Designing a minibinder against a DUF7684 domain-containing protein

Let's begin with an aspartate. It sits on a helix of our target, a DUF7684 domain-containing protein from Pseudomonadota, where lysine, arginine and glutamine side chains from the binder converge on it. Everything I describe, structures and binding effects alike, is a model's prediction, with no experiment behind it.

Here is the target: MRYAHICLLNVFMKIEYLNIKPNAENLSVLSSEPFRAIVVVEEPVSPEWRHNLSRSLVKAGCLYMMAWGIEASSWDDSVDHANLEAFSYGDIPKEKCVMTTWHDNEPLEAVFTYSKRLAHHPVLDLEKTVIVHIASTSKESDYLSMYIDI

And here is our starting minibinder, 85 residues long: MDDDEEAEEDIREMIRRLLREFYNELAEAIKRNRGDEDRVQVELYELIQRVKLALRRLIRRYPEGNDPARAELRDILRRLWRLLR

Predicted structure:
């Protein structure tokens, strides 16, 4: 009984992985439900591309974004502005407010722990997490295993 | 009188008020959640988000010469962020 409970709990931990090549064309992020995004940036990108991806994340229903890697605070800034822009820089309804954090000078494992323990949205329970990996090389198996094991 | 200096002073005063409100709310959150450090951290992140959004709206109302204010905001948020870690 306890082992079946643990297995069901792991199945309900919705963790997905998306590799996006730096400066790739045709950005399309889609989700059928609100989600957390862990944006792992391993390579520099143009500011315009960063802004476009940030808009796509907000439009797709991202409500918690955690940035790690190259220019992490700029990614935090870009998603905040995408959120504000969607409401013409007026008040944002609480259920549409995107929480954003950036994580300097710590290992990626710490960001995954933060996502599991502390990344709570004020008004919605977020069940889905997407690792948005901005890199030329995929690390899907490594990152998914790391997230599941923490 | 320099209009840019007056506008920059207005932004700094609004930032000071916002930060004072932030520290007051943080003190209340700590008292409210004594012994639950995770809950205090969650409430602090919510407060930081509200401060970030308010300051970004505020700074947008002033000319592009607000780069020092943006740098100050980033430094303040980094220092507050470290208090939780």
């Amino acid at each position: 009984m306890r082992y079946a409970h643990i297995c069901l709990l792991n199945v309900f931990m919705k963790i997905e992985y998306l590799n996006i090549k730096p400066n790739a064309e045709n950005l399309s992020v889609l989700s059928s439900e609100p989600f957390r995004a862990i944006v792992v940036v391993e390579e520099p990108v143009s500011p315009e591309w960063r802004h476009n991806l940030s808009r796509s994340l907000v439009k797709a229903g991202c409500l918690y974004m955690m940035a790690w890697g190259i220019e992490a605070s700029s990614w935090d800034d870009s998603v905040d502005h995408a959120n504000l822009e969607a409401f013409s820089y007026g008040d944002i309804p609480k259920e549409k407010c995107v929480m954003t954090t950036w994580h300097d000078n710590e290992p990626l494992e710490a960001v995954f722990t933060y996502s599991k323990r502390l990344a709570h949205h004020p008004v919605l329970d977020l069940e889905k997490t997407v690792i948005v990996h901005i890199a030329s090389t995929s690390k899907e198996s490594d990152y998914l295993s790391m997230y599941i094991d923490i | 009188m320099d209009d840019d200096e007056e506008a920059e002073e207005d932004i700094r005063e609004m930032i000071r008020r916002l930060l004072r409100e932030f520290y007051n709310e943080l003190a209340e959150a700590i008292k409210r959640n004594r012994g639950d450090e995770d809950r205090v951290q969650v409430e602090l992140y919510e407060l930081i988000q509200r401060v970030k959004l308010a300051l970004r709206r505020l700074i947008r109302r002033y000319p592009e010469g607000n780069d020092p204010a943006r740098a100050e905001l980033r430094d303040i948020l980094r220092r507050l962020w470290r208090l939780l870690r």

That aspartate is the target's D80, which forms an acidic patch with D76 and D77. The binder's second helix runs across this patch, reaching from the target's L118 at one end to its Y89 at the other, while the third helix lies near the target's W102. Each step mutates the best design so far and is compared with it.

Step 1. We start with R57I and R74F together. The binder's R57, on helix 2, rests against the target's L84 and Y89, while R74, on helix 3, only grazes the target's S73. The variant is predicted to bind far more weakly, so we keep the starting design. No reliable bound structure emerges, and we cannot say which mutation is responsible.

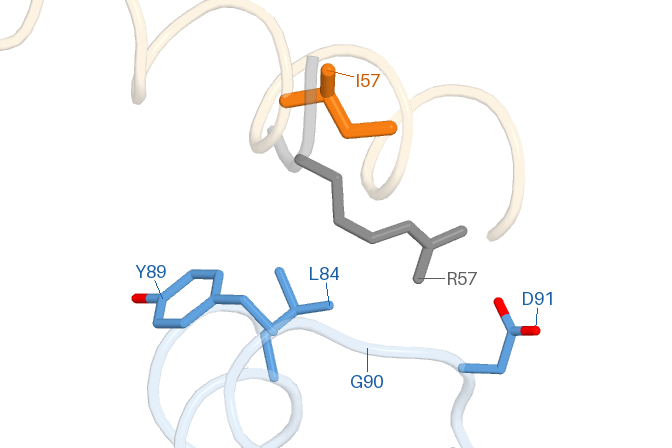
R57I is overlaid on the earlier pose, with the old side chain gray, the new one orange, and target residues L84, Y89, G90 and D91 blue. In every panel, a dashed line is a polar contact in that particular model; a bond that most other predictions lack is treated as absent in the text.

Step 2. L77K puts a charge on helix 3, where leucine leans on the target's W102. Binding is predicted to be much weaker, and leucine stays. The model cannot place this variant with confidence; perhaps a full positive charge is costly to shield from water here.

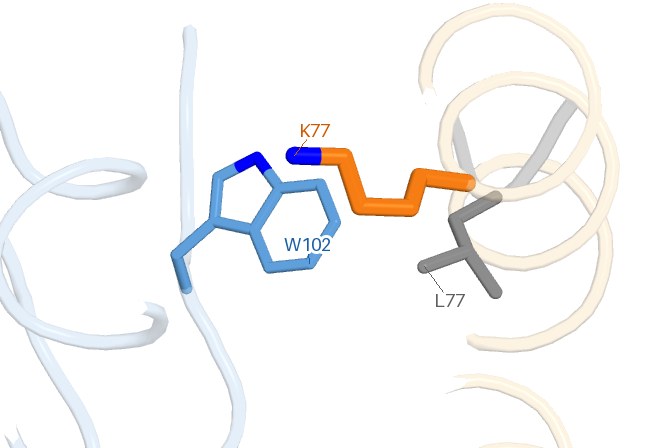
L77K is overlaid on the earlier pose beside target W102.

Step 3. Now take K52L, on helix 2. This lysine forms salt bridges with the target's D76 and D80 and hydrogen bonds with T100, including its backbone. The mutant is predicted to bind far more weakly and is dropped. It has no dependable pose, plausibly because leucine offers this polar patch neither charge nor a hydrogen-bond donor.

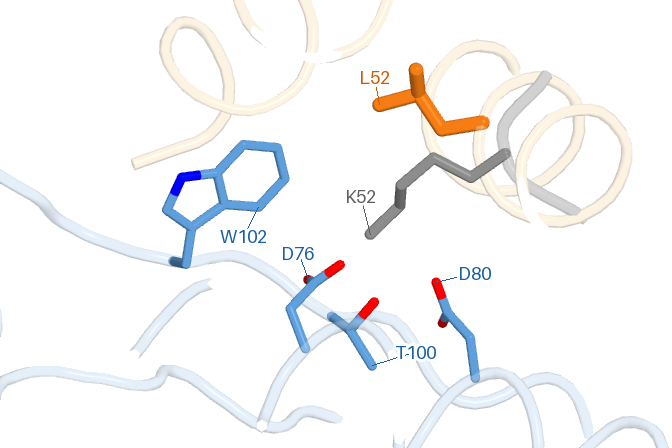
K52L is overlaid on the earlier pose among target D76, D80, T100 and W102.

Step 4. R57K exchanges the arginine lying against the target's L84 and Y89 for another positive residue. Predicted binding is about the same, so we retain arginine. The lysine touches L84 and pairs with the target's D91, while the binder's D38 loses its hold on the target's R117. These changes may offset each other, or simply matter little.

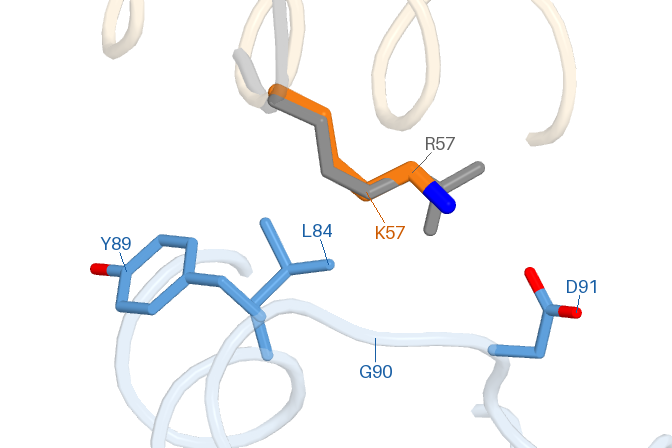
R57K appears with target L84, Y89, G90 and D91.

Step 5. Y45W and E46L change neighbours on helix 2. The tyrosine meets the target's Y114 and L118, and the glutamate meets its P122. This pair is predicted to bind much more weakly, and we keep neither. No trustworthy complex is found. Tryptophan could be too bulky, but leucine could equally be the cause.

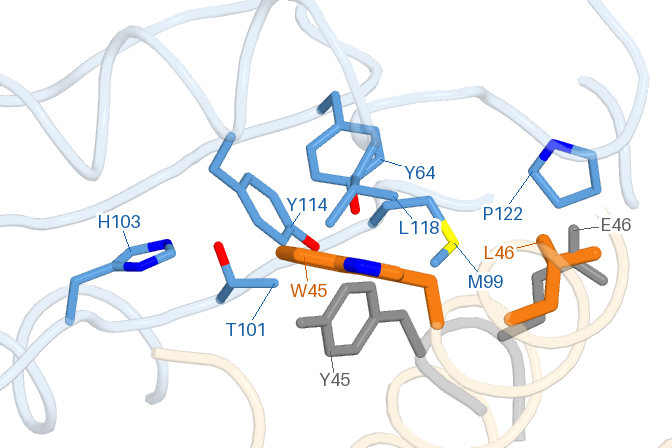
Y45W and E46L are overlaid on the earlier pose near target Y114, L118 and P122.

Step 6. D38E lengthens a helix 2 acid that touches the target's L118 and forms a salt bridge with its R117. The model predicts essentially unchanged binding, and the starting design stands. Glutamate keeps L118 but loses R117, while the binder's R57 gains contact with the target's G90 and a bridge to D91. The R117 pairing therefore looks dispensable.

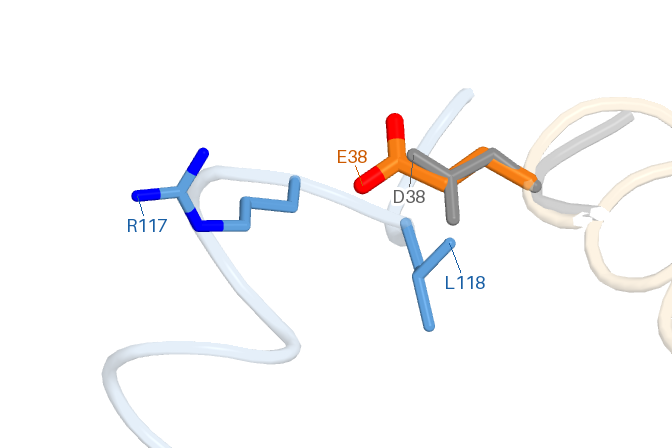
D38E appears beside target R117 and L118.

Step 7. K52E reverses the charge on the lysine that engages the target's D76, D80 and T100. We get a design predicted to bind far more weakly, and set it aside. There is no convincing pose to inspect, but repulsion between the glutamate and those aspartates is a likely reason.

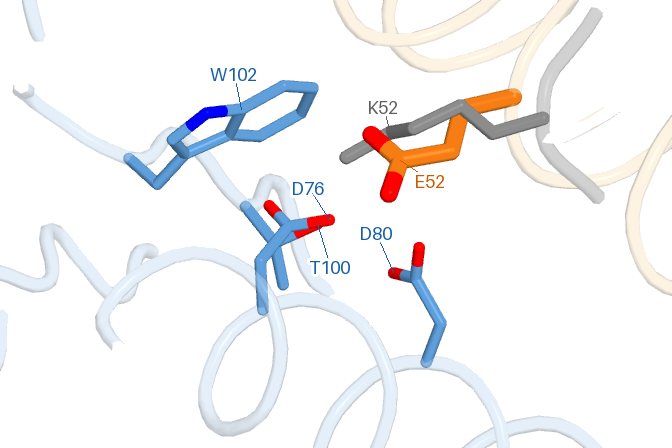
K52E is overlaid on the earlier pose among target D76, D80, T100 and W102.

Step 8. Next come Q49S and R57V, both on helix 2. Q49 hydrogen-bonds to the target's D80 and T100 and the backbone of V98 and T100, and lies against M99; R57 meets the target's L84 and Y89. The variant is predicted to bind much more weakly and is discarded. Its placement is uncertain. Serine may be too short for glutamine's network, though valine, which suits helices poorly, may also contribute.

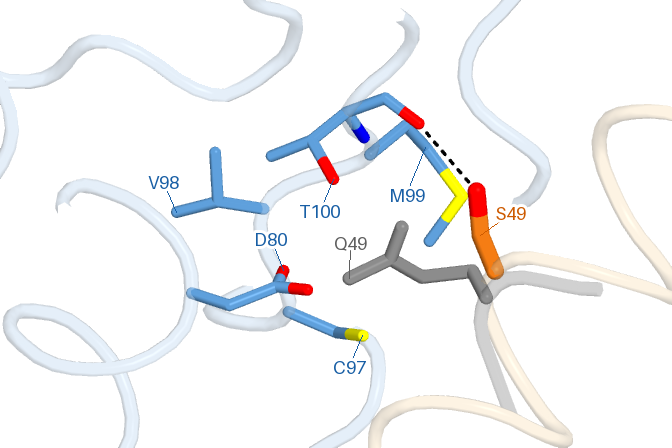
Q49S appears with target D80, C97, V98, M99 and T100.

Step 9. E46T puts a small, neutral side chain where glutamate touches the target's P122. This design is predicted to bind more tightly and becomes the best design so far. Threonine keeps the proline contact, perhaps with less cost in shedding water than a charged group pays. The binder's R57 also bridges to the target's D91, although that bridge came without a net gain in step 6.

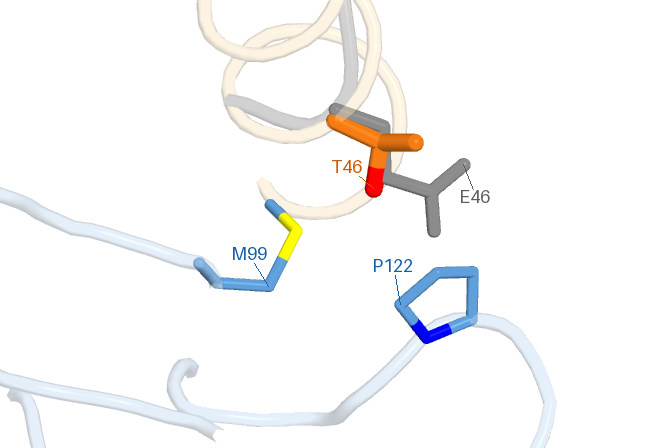
E46T appears beside target M99 and P122.

Step 10. With T46 in place, L53I alters the branching of a helix 2 residue nestled against the target's D80 and L84. Predicted binding hardly moves, so leucine remains. Isoleucine touches the same residues, suggesting that either hydrophobic shape fits.

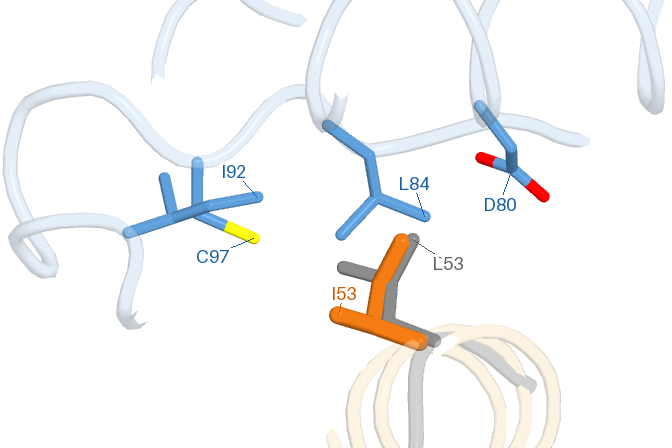
L53I appears with target D80, L84, I92 and C97.

Step 11. Y45L removes the binder's aromatic ring that now rests on the target's Y114. The variant is predicted to bind about as tightly, and we stay with tyrosine. Leucine also reaches Y114, so a nonpolar surface seems sufficient here.

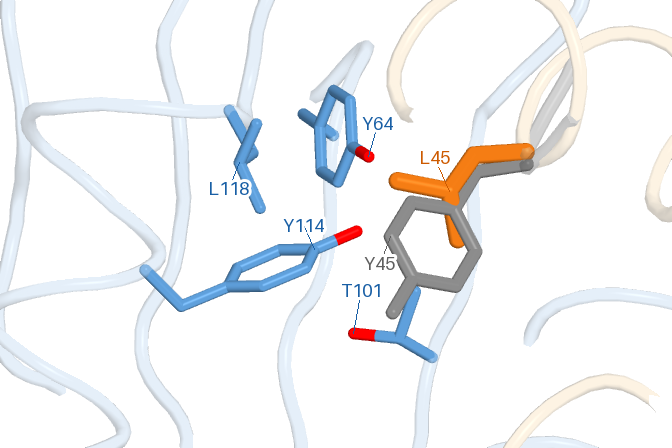
Y45L appears with target Y64, T101, Y114 and L118.

Step 12. Consider R57L. At this point the arginine touches the target's L84 and G90, hydrogen-bonds to the backbone of Y89 and pairs with D91. Binding is predicted to hold steady, and the mutation is not carried forward. Leucine settles against L84 and Y89, which implies that this position can do without a charge.

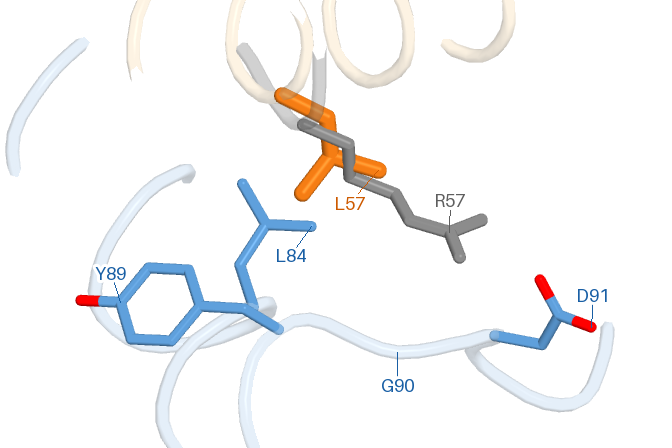
R57L appears with target L84, Y89, G90 and D91.

Step 13. K52Q offers a neutral amide in place of the lysine bonded to the target's D76, D80 and T100. It is predicted to bind far more weakly, so lysine stays. The model finds no secure arrangement. Since glutamine can still donate hydrogen bonds, I infer that lysine's charge, and possibly its reach, matters.

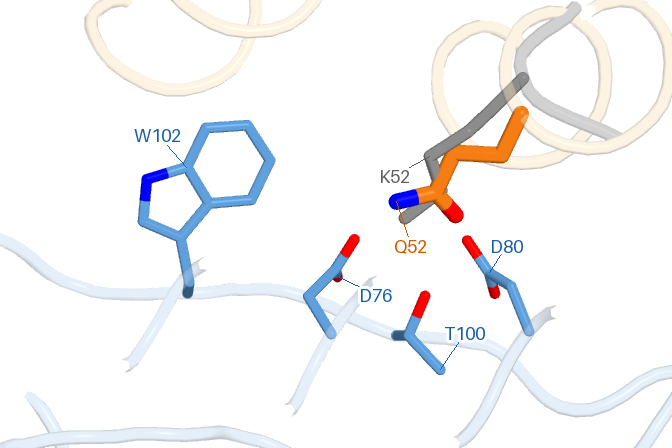
K52Q is overlaid on the earlier pose among target D76, D80, T100 and W102.

Step 14. L77H replaces the helix 3 leucine, which by now only brushes the target's W102. The result is predicted to bind more tightly, and H77 joins T46 in the best design so far. Yet histidine makes no persistent contact with the target, and the binder's W81 loses touch with the target's T101. The contacts do not explain this gain.

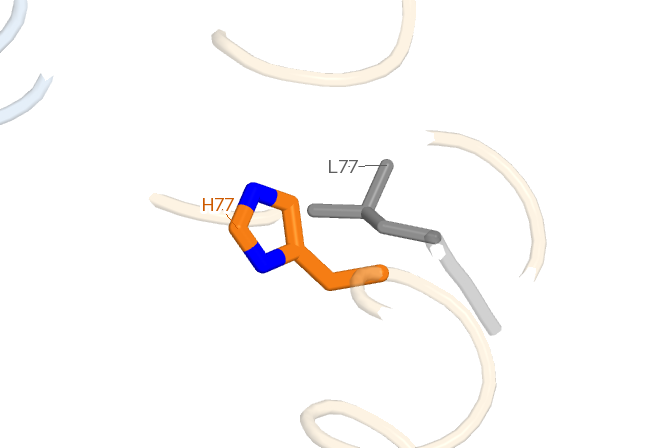
L77H is shown with the old binder overlaid on the new pose and no target residue near enough to draw.

Step 15. K52A trims the lysine facing the target's D76, D80 and T100 to a methyl group. Predicted binding is far weaker, and we leave the mutation behind. No credible pose results, presumably because alanine can replace none of those polar bonds.

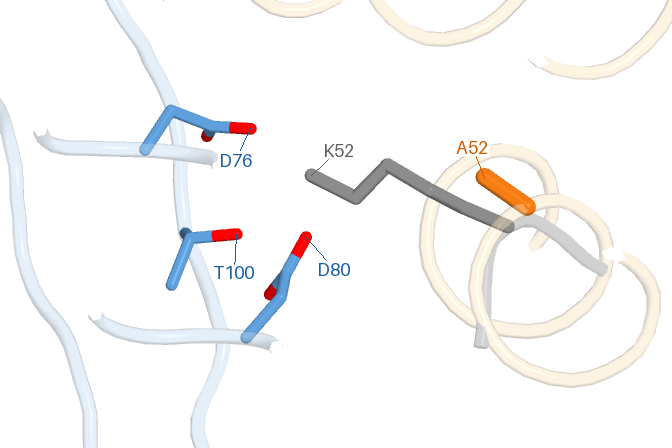
K52A is overlaid on the earlier pose near target D76, D80 and T100.

Step 16. Q49K brings a positive charge to the position where glutamine hydrogen-bonds to the target's D80, T100 and V98 backbone and touches M99. The variant is predicted to bind much more weakly, so we keep glutamine. Lysine does pair with D80, hold the V98 bond and touch the target's L84 and I92. But the T100 bond goes, the binder shifts, and its D38 and Q41 lose contacts around the target's R117 and L118. A new salt bridge apparently cannot make up for the amide's fit.

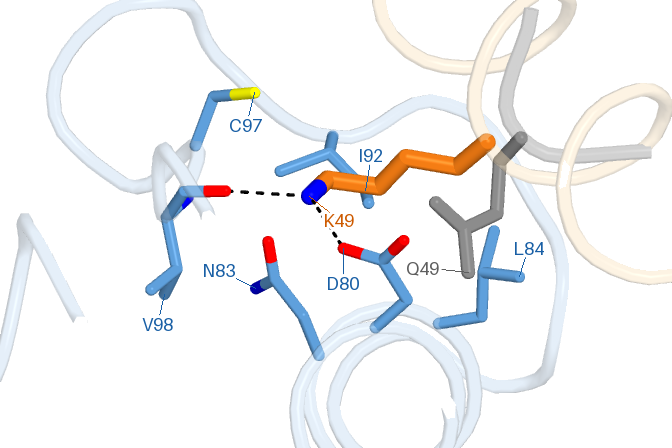
Q49K is shown with the old binder overlaid on the new pose, near target D80, L84, I92 and V98.

Step 17. D38E and R60H change opposite ends of helix 2's binding face. D38 pairs with the target's R117 and touches L118, while R60 lies against the target's Y89. This design is predicted to bind more tightly, and we keep both mutations. E38 retains only L118, and H60 stays on Y89; the binder's R56 loses the target's H81, and its R57 loses the D91 bridge. D38E alone made little difference earlier, so histidine's ring may suit Y89, but R60H is never tested alone and the gain belongs to the pair.

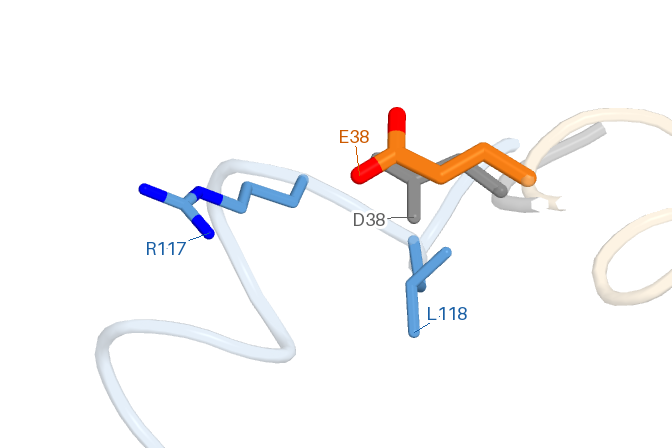
D38E appears beside target R117 and L118.

That gives us the best design overall, which carries D38E, E46T, R60H and L77H. It is predicted to bind far more tightly than the start, with a confidently modelled interface.

Here is its sequence: MDDDEEAEEDIREMIRRLLREFYNELAEAIKRNRGDEERVQVELYTLIQRVKLALRRLIHRYPEGNDPARAELRDIHRRLWRLLR

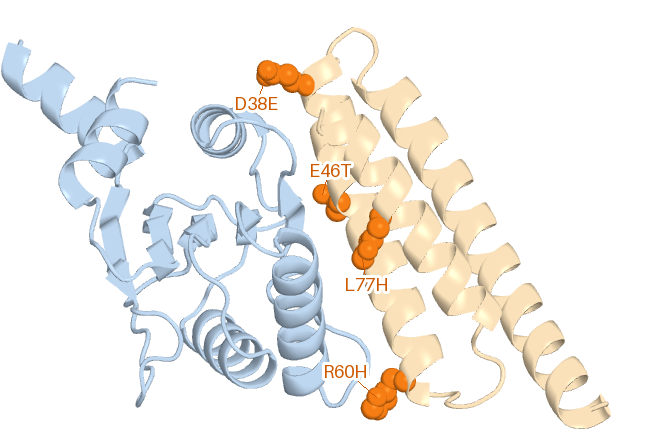
The whole final complex shows the target in pale blue and the binder in pale orange, with side chains that differ from the start as orange spheres.

So what does this target want? The predictions favor a polar core on the binder's second helix: lysine at 52 for the target's D76, D80 and T100, and glutamine at 49 to link D80 with the strand from V98 to T100. The binder's R56 also pairs with the acidic patch, though no step tests it.

Around that core, the predictions accept leucine or isoleucine at binder position 53, tyrosine or leucine at 45, and arginine, lysine or leucine at 57. They favor threonine at 46 against the target's P122, glutamate at 38 together with histidine at 60, and histidine at 77, which does touch the target's W102 in the final model.

They argue against replacing the binder's K52 and against putting lysine at 49 or 77. They also disfavor R57I with R74F, Y45W with E46L, and Q49S with R57V, though only as pairs. Even on this acidic patch, positive charge appears to help only where it fits the geometry.